Redesigning a nanobody against a DUF596 domain-containing protein

Target, a DUF596 domain-containing protein from Pseudomonadota: MLTQEQIDFIYEDLIHAFDFLWFNIGHAYGMYAAQTDKDSFAERKNDFLFLLGKLLDEGKLKLAKKGKFLSGTTTELVEMFRKSFPDSDEAVDLGGAGIWFFTDECPAGAVWVFKEEGENEQGEKNEDCYLWT

Starting nanobody, numbered sequentially rather than by an antibody scheme: AVQLQASGGGFVQPGGSLRLSCAASGFTVSDWVTGWFRQAPGKEREFVSAISPGSDATYYADSVKGRFTISRDNSKNTVYLQMNSLRAEDTATYYCAAKRTERTSPEYYHWYWGQGTQVTVSS

Structure prediction before any mutation:
Amino acid sequence: MLTQEQIDFIYEDLIHAFDFLWFNIGHAYGMYAAQTDKDSFAERKNDFLFLLGKLLDEGKLKLAKKGKFLSGTTTELVEMFRKSFPDSDEAVDLGGAGIWFFTDECPAGAVWVFKEEGENEQGEKNEDCYLWT
Amino acid sequence: AVQLQASGGGFVQPGGSLRLSCAASGFTVSDWVTGWFRQAPGKEREFVSAISPGSDATYYADSVKGRFTISRDNSKNTVYLQMNSLRAEDTATYYCAAKRTERTSPEYYHWYWGQGTQVTVSS
Repeated sequence: MLTQEQIDFIYEDLIHAFDFLWFNIGHAYGMYAAQTDKDSFAERKNDFLFLLGKLLDEGKLKLAKKGKFLSGTTTELVEMFRKSFPDSDEAVDLGGAGIWFFTDECPAGAVWVFKEEGENEQGEKNEDCYLWT
Repeated sequence: AVQLQASGGGFVQPGGSLRLSCAASGFTVSDWVTGWFRQAPGKEREFVSAISPGSDATYYADSVKGRFTISRDNSKNTVYLQMNSLRAEDTATYYCAAKRTERTSPEYYHWYWGQGTQVTVSS
């Protein structure tokens, strides 16, 4: 289970594909990218799913597949990931790089949402910006 | 500095073949995961294939299995993607990419990206 300090550290650099988020969770457990750790895997998977739900609820993240945003409640989207998520580091990493997150078995990719504050010169609120991973 | 130079794209008819090359500098290709991604207009970037450091284990997206082959030539520090039985849905910009797998400080284990090479499959 991540501490608030570990979550705050992870939040400092979010704007990547989900393999990076998985790797940063591993780092909070003292792991490097190429490591496996059977004893922590279930806890790290739960932390990933928790952060996924948190980021969706905060509006920082949307999910997309093949260029289309996914719809659903946060609970539905997190459960979709839980059902698909591999059962071992070896199955996630597929050679040490988190390749599973890029395969068709992974249900979605990350789209990061940037809130634009204020109004344009016409008094209209600025639109959100997206970073597609 | 890490650099990846993709080449070999072009126009081809459905059922045709192309071979892409990715020349790397600033790292040794057998030490990192190296692979190919592609992006069609209006779509997210998708994984195509990767080759593991050291073991030569290979990985493929389901959509390309049996048609594409990734390989590595360590003497030329180059990774190849042989694309056979090409289909219209293979049309995309293809990117070579690499990621560190060594045990170092993990501040940023991001993918390094080359410039893309265009593959167009059209009847």

All structures and binding effects described here were computed by a prediction model, not measured in a laboratory.

1. The K99→R/P106→Q variant's predicted grip on the target was far looser than the starting design's. In the binder's CDR3 loop, K99 had formed a salt bridge with target D19 and a hydrogen bond to the backbone of A97, while binder P106 had rested on target H27. Although arginine kept the charge, the variant could not be placed reliably, and the starting sequence remained the working design.

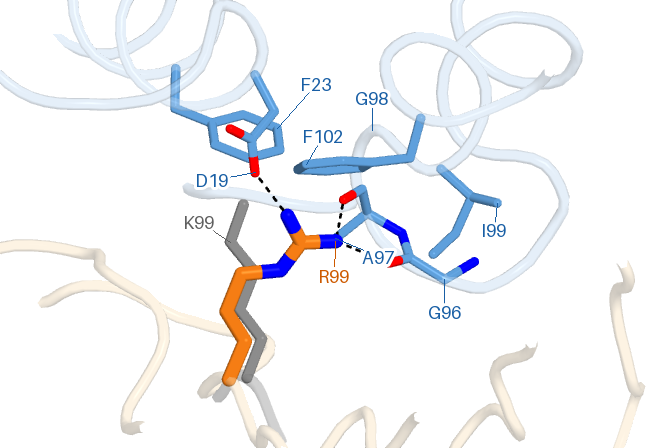
K99→R near target D19 and A97, with the old side chain gray, the new one orange and target residues blue. In every panel, a dashed line is a polar contact in that particular model; the text follows the consensus of the predictions, so the two can differ.

2. For K99→Y/H110→P/W111→H, predicted affinity declined sharply, and no dependable complex emerged. Binder W111 had hydrogen-bonded to target D19 and lain against A97, I99 and F102. Histidine offers less nonpolar surface, tyrosine lacks lysine's charge and proline constrains the backbone, so any of these replacements could have contributed.

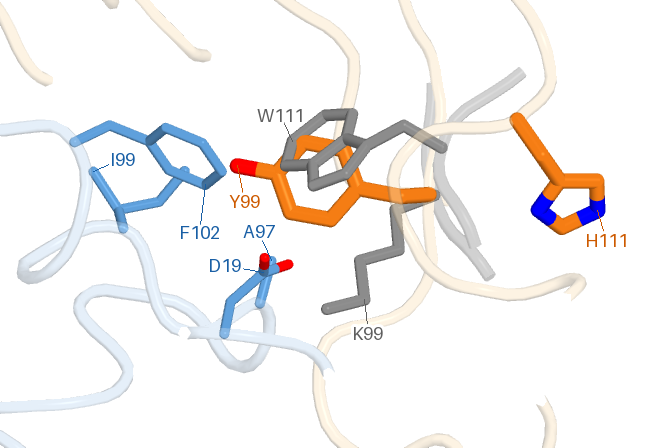
W111→H and K99→Y, overlaid on the earlier pose, with target D19, A97, I99 and F102.

3. With K99→F/R103→Y in place, the nanobody was predicted to bind better, and this became the working design. Binder F99 gave up the salt bridge to target D19 and nestled against F23, A33 and A97, a nonpolar patch that probably suited a phenyl ring. Binder Y103 only grazed target Y32 and A33, and binder E44 gained a salt bridge to target K65. Neither replacement was tested alone.

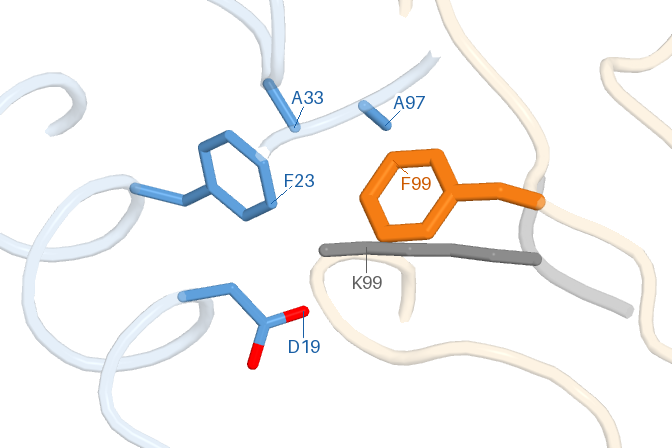
K99→F among target D19, F23, A33 and A97.

4. The F99→T/T101→N/Y109→N variant's modelled grip was far looser, with no trustworthy binding geometry. Binder Y109 had spanned target F20, F23, N24, H27 and A33 and hydrogen-bonded to the backbone of M31. Small polar residues at binder positions 99 and 109 probably could not cover this largely hydrophobic surface.

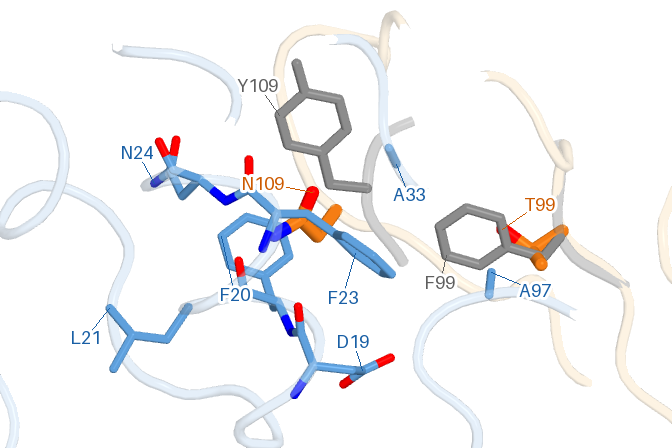
Y109→N and F99→T, overlaid on the earlier pose, with target F20, F23, A33 and A97.

5. For F99→K/R100→N/E102→D, computed affinity fell steeply, and the binder's placement became uncertain. Binder R100 and E102 had made little or no contact, which cast suspicion on losing the ring beside target F23. Lysine had been accommodated in the starting design, however, so its return may not have been the whole cause.

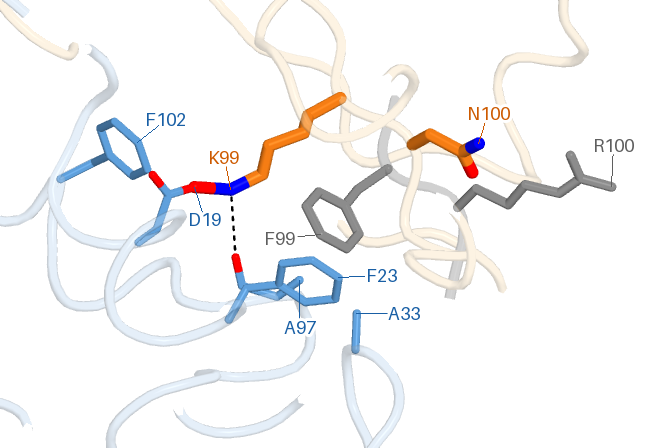
F99→K and R100→N with target D19, F23, A33 and A97.

6. With Y103→L/T104→H/Y109→L, the nanobody was expected to bind about as well as before, and the working design was kept. Binder L109 retained target F20, F23, N24 and A33 but lost H27 and the bond to M31. Binder H104 met target M31 and Y32 and hydrogen-bonded to the backbone of G30, perhaps compensating, while binder L103 stayed peripheral.

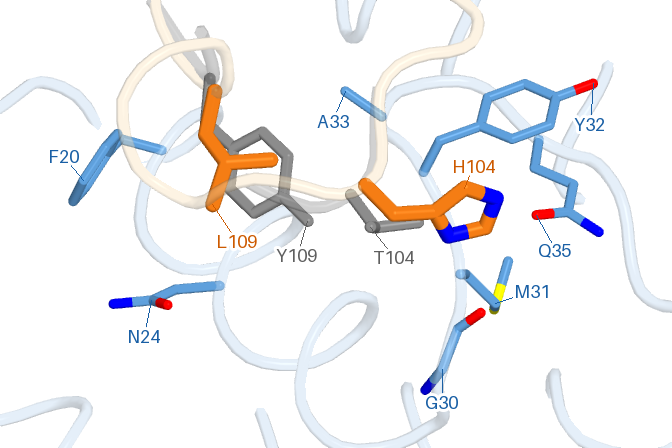
Y109→L and T104→H with target F20, N24, G30, M31 and Y32.

7. The F99→W/W111→H variant's predicted grip was much weaker, and no credible complex was obtained. Tryptophan may have crowded the space beside target F23, while histidine may have left target I99 and F102 poorly covered. Keeping both binder positions aromatic was not enough.

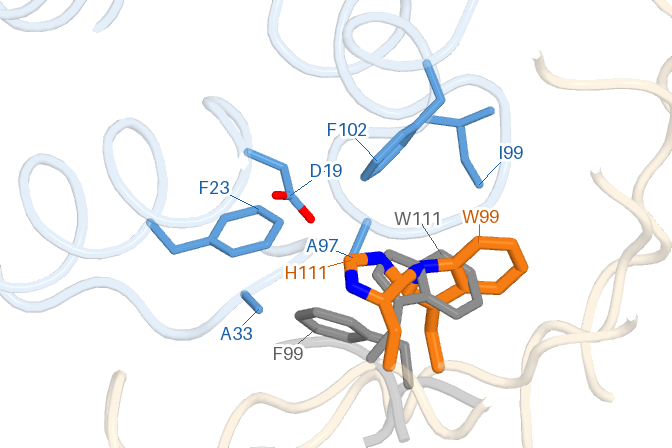
W111→H and F99→W with target F23, A97, I99 and F102.

8. For Y59→L/T101→V/E102→A, predicted affinity held roughly steady, and the replacements were not carried forward. In CDR2, binder L59 kept target L94 and exchanged G95 for I99, suggesting that an aliphatic side chain could serve there. Binder positions 101 and 102 only brushed the target, before and after.

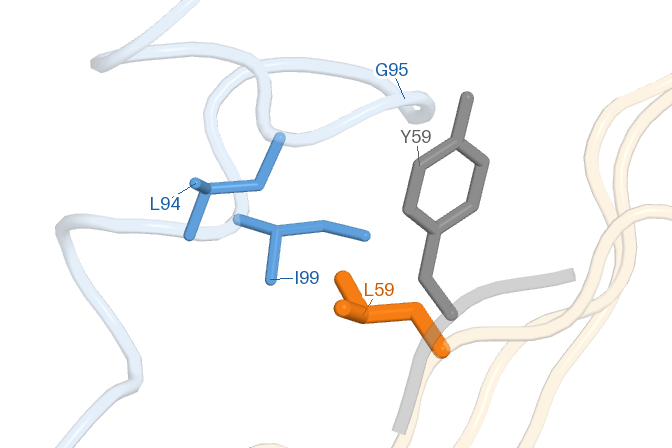
Y59→L beside target L94, G95 and I99.

9. With S30→D/S52→A/E102→D, the nanobody was predicted to bind far worse. Alanine removed the hydroxyl through which binder S52 had bonded to the backbone of target G95, and neither new aspartate made steady contact. The binder's framework also lost E44's salt bridge to target K65 and F47's backbone hydrogen bond to target F102.

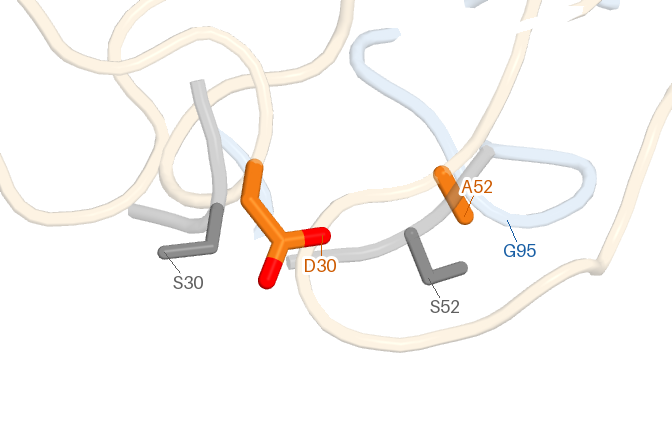
S52→A and S30→D with target G95.

10. The V33→Q/T101→Y/Y109→I variant's computed grip was looser. Binder Q33 still lay on target G96, and binder Y101 gained a hydrogen bond to that glycine's backbone. Binder I109, however, no longer reached target F20, H27 or the backbone of M31, and binder T104 lost its bond to target H27. These losses may have outweighed the gains.

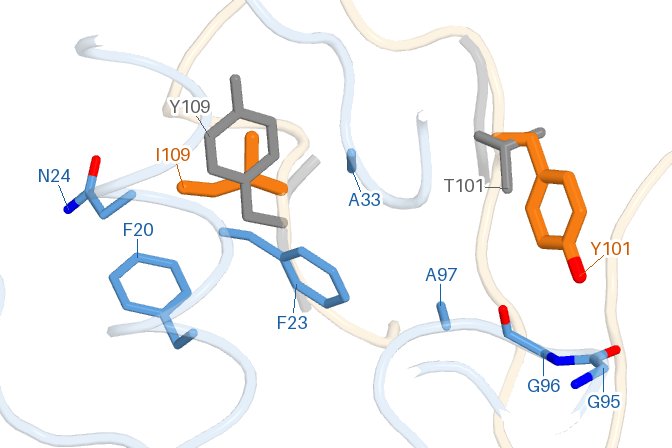
Y109→I and T101→Y with target F20, F23, N24, A33 and G96.

11. For V33→N/Y59→N/H110→Y, modelled affinity dropped greatly. Binder Y110 gained contact with target F20, but the asparagines merely skimmed the target's L94–G96 loop, where valine and tyrosine had packed, and binder S52 lost its bond to target G95. That loop seemed to need more nonpolar surface than asparagines supplied.

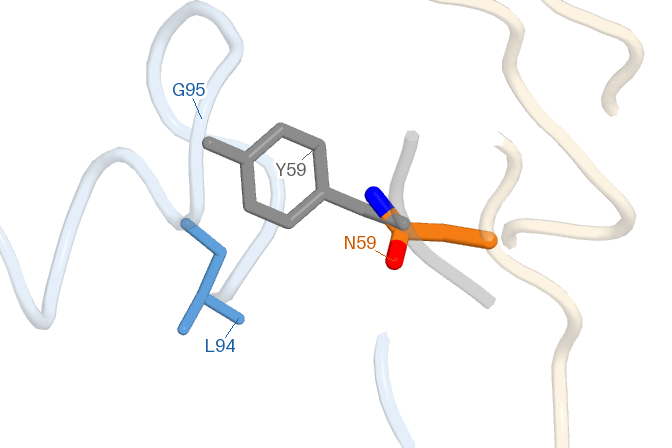
Y59→N beside target L94 and G95.

12. With V33→N/Y59→K/T101→F, the nanobody was expected to bind far worse, and its position on the target was unresolved. Polar or charged residues again replaced those covering target L94–G96, a plausible cause. The effect of a bulky ring at binder position 101 could not be separated out.

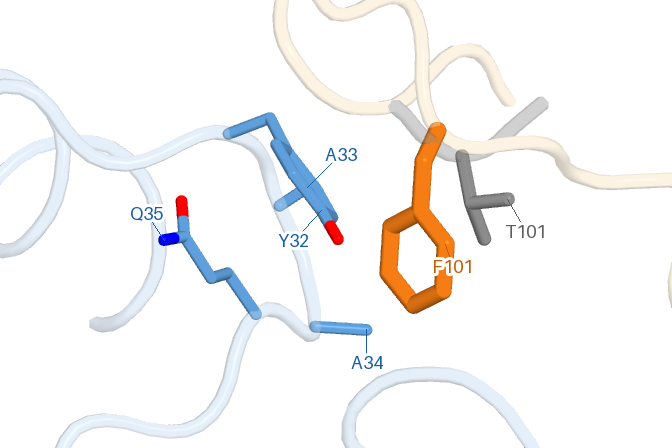
T101→F, overlaid on the earlier pose, near target Y32, A33, A34 and Q35.

13. The E102→L/T104→I/P106→R variant's predicted grip was tighter, and it became the working design. Binder L102 settled on target Y32, and binder I104 on target G30, M31 and Y32. Where proline had touched target F9 and H27, binder R106 lay along target F9 and F20, hydrogen-bonded to N24 and the backbone of F9, and formed a salt bridge with E12. Arginine's long stem and charged tip appeared to suit this mixed surface, though the gain belonged to the replacements together.

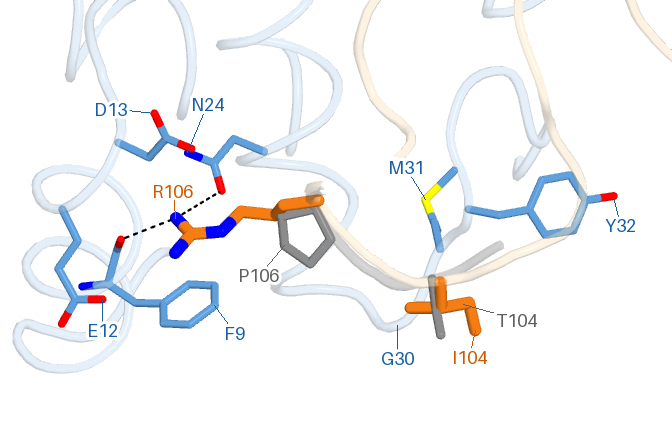
P106→R and T104→I with target F9, E12, N24, M31 and Y32.

14. For L102→I/Y103→W/R106→F, predicted affinity declined sharply. Phenylalanine could not reproduce arginine's polar bonds and only glanced off target Y32. The binder shifted, and although its W103 now leaned on target Y32, its residues 102 and 104 lost their packing there.

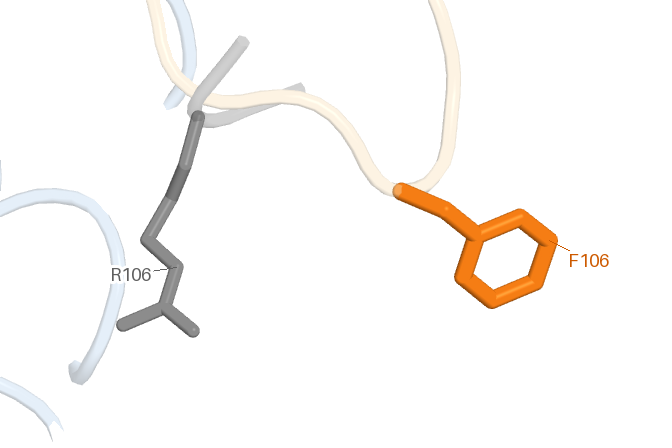
R106→F, with the old binder overlaid on the new pose and no target residue near enough to draw.

15. With S52→L/F99→W/L102→R, the nanobody was computed to bind far worse and had no reliable placement. Leucine could not replace serine's hydrogen bond to target G95, and arginine put a charge where leucine had met target Y32. Tryptophan at binder position 99 again accompanied a large loss, consistent with crowding.

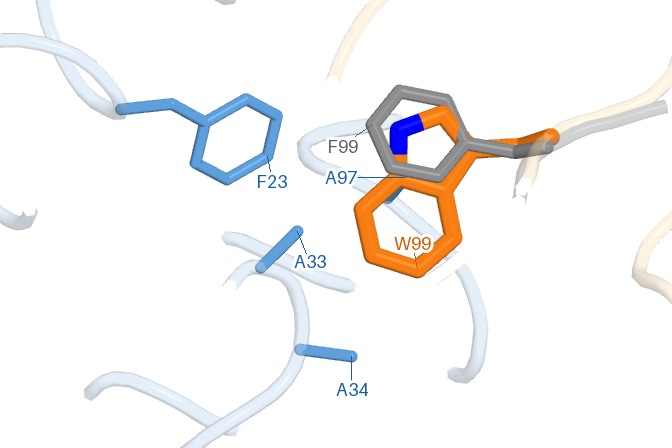
F99→W among target F23, A33, A34 and A97.

16. The R100→N/Y103→V/Y109→M variant's modelled grip was tighter, making it the working design. Binder V103 and T101 formed backbone-to-backbone hydrogen bonds with target A33 and A34, respectively, a strand-like pairing that valine may have encouraged. Flexible binder M109 still covered target F23, H27, Y32 and A33, while binder N100 made only light contact. The gain came despite binder R106 losing its salt bridge to target E12.

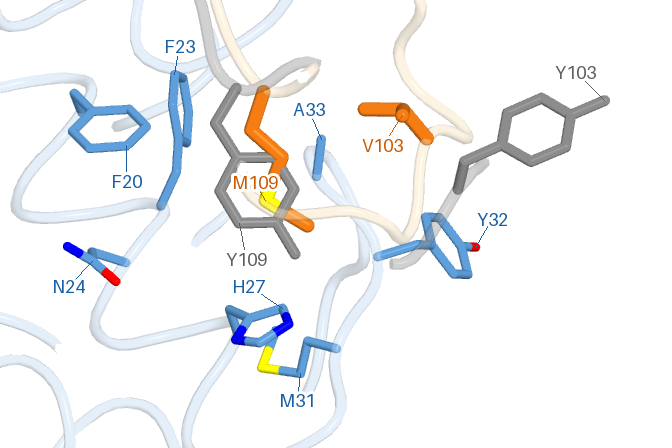
Y109→M and Y103→V with target F23, H27, Y32 and A33.

17. For Y59→E/R106→Y/W111→Y, predicted affinity fell steeply. Binder Y106 touched target F9 and H27 without arginine's hydrogen bonds, binder Y111 lost target I99, and binder E59 kept only target L94. The backbone pairing with target A33 and A34 also disappeared, suggesting a wider disturbance of CDR3.

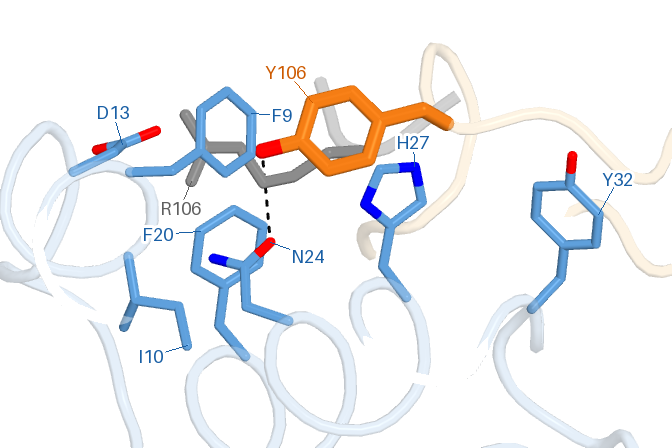
R106→Y with target F9, F20, N24 and H27.

The best design was variant 16, predicted to bind far better than the start. It carried K99→F/R100→N/E102→L/R103→V/T104→I/P106→R/Y109→M, all in CDR3.

Final sequence: AVQLQASGGGFVQPGGSLRLSCAASGFTVSDWVTGWFRQAPGKEREFVSAISPGSDATYYADSVKGRFTISRDNSKNTVYLQMNSLRAEDTATYYCAAFNTLVISREYMHWYWGQGTQVTVSS

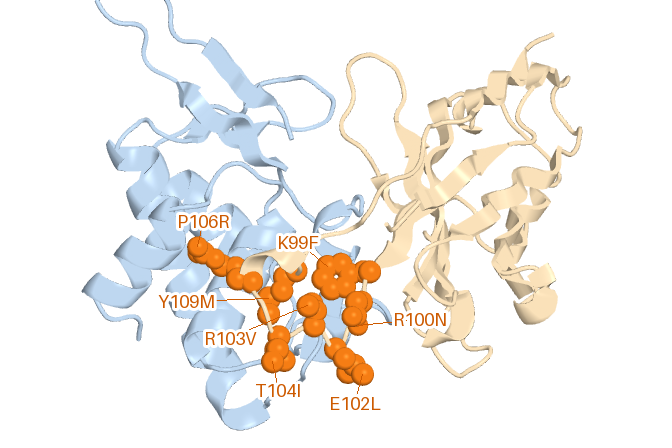
The final complex, with the target pale blue, the binder pale orange and side chains that differ from the start as orange spheres.

Because replacements always came in groups, preferences at single positions remained inferences. The predictions favored a CDR3 that covered target F23, Y32, A33 and A97 with nonpolar side chains: phenylalanine at binder position 99, leucine at 102 and methionine at 109, where tyrosine or leucine also served. They favored backbone pairing of binder T101 and V103 with target A34 and A33, arginine at 106 to bond with target F9 and N24, and tryptophan at 111 against target I99. Outside CDR3, they favored keeping binder V33, the S52 hydroxyl and tyrosine or leucine at 59 along target L94–G96, while the unvaried framework residues F37 and F47 covered target F102 and binder E44 paired with target K65. They disfavored variants with tryptophan or small polar residues at 99, aromatic rings at 106, smaller rings at 111, no hydroxyl at 52, or asparagine or a charge at 59.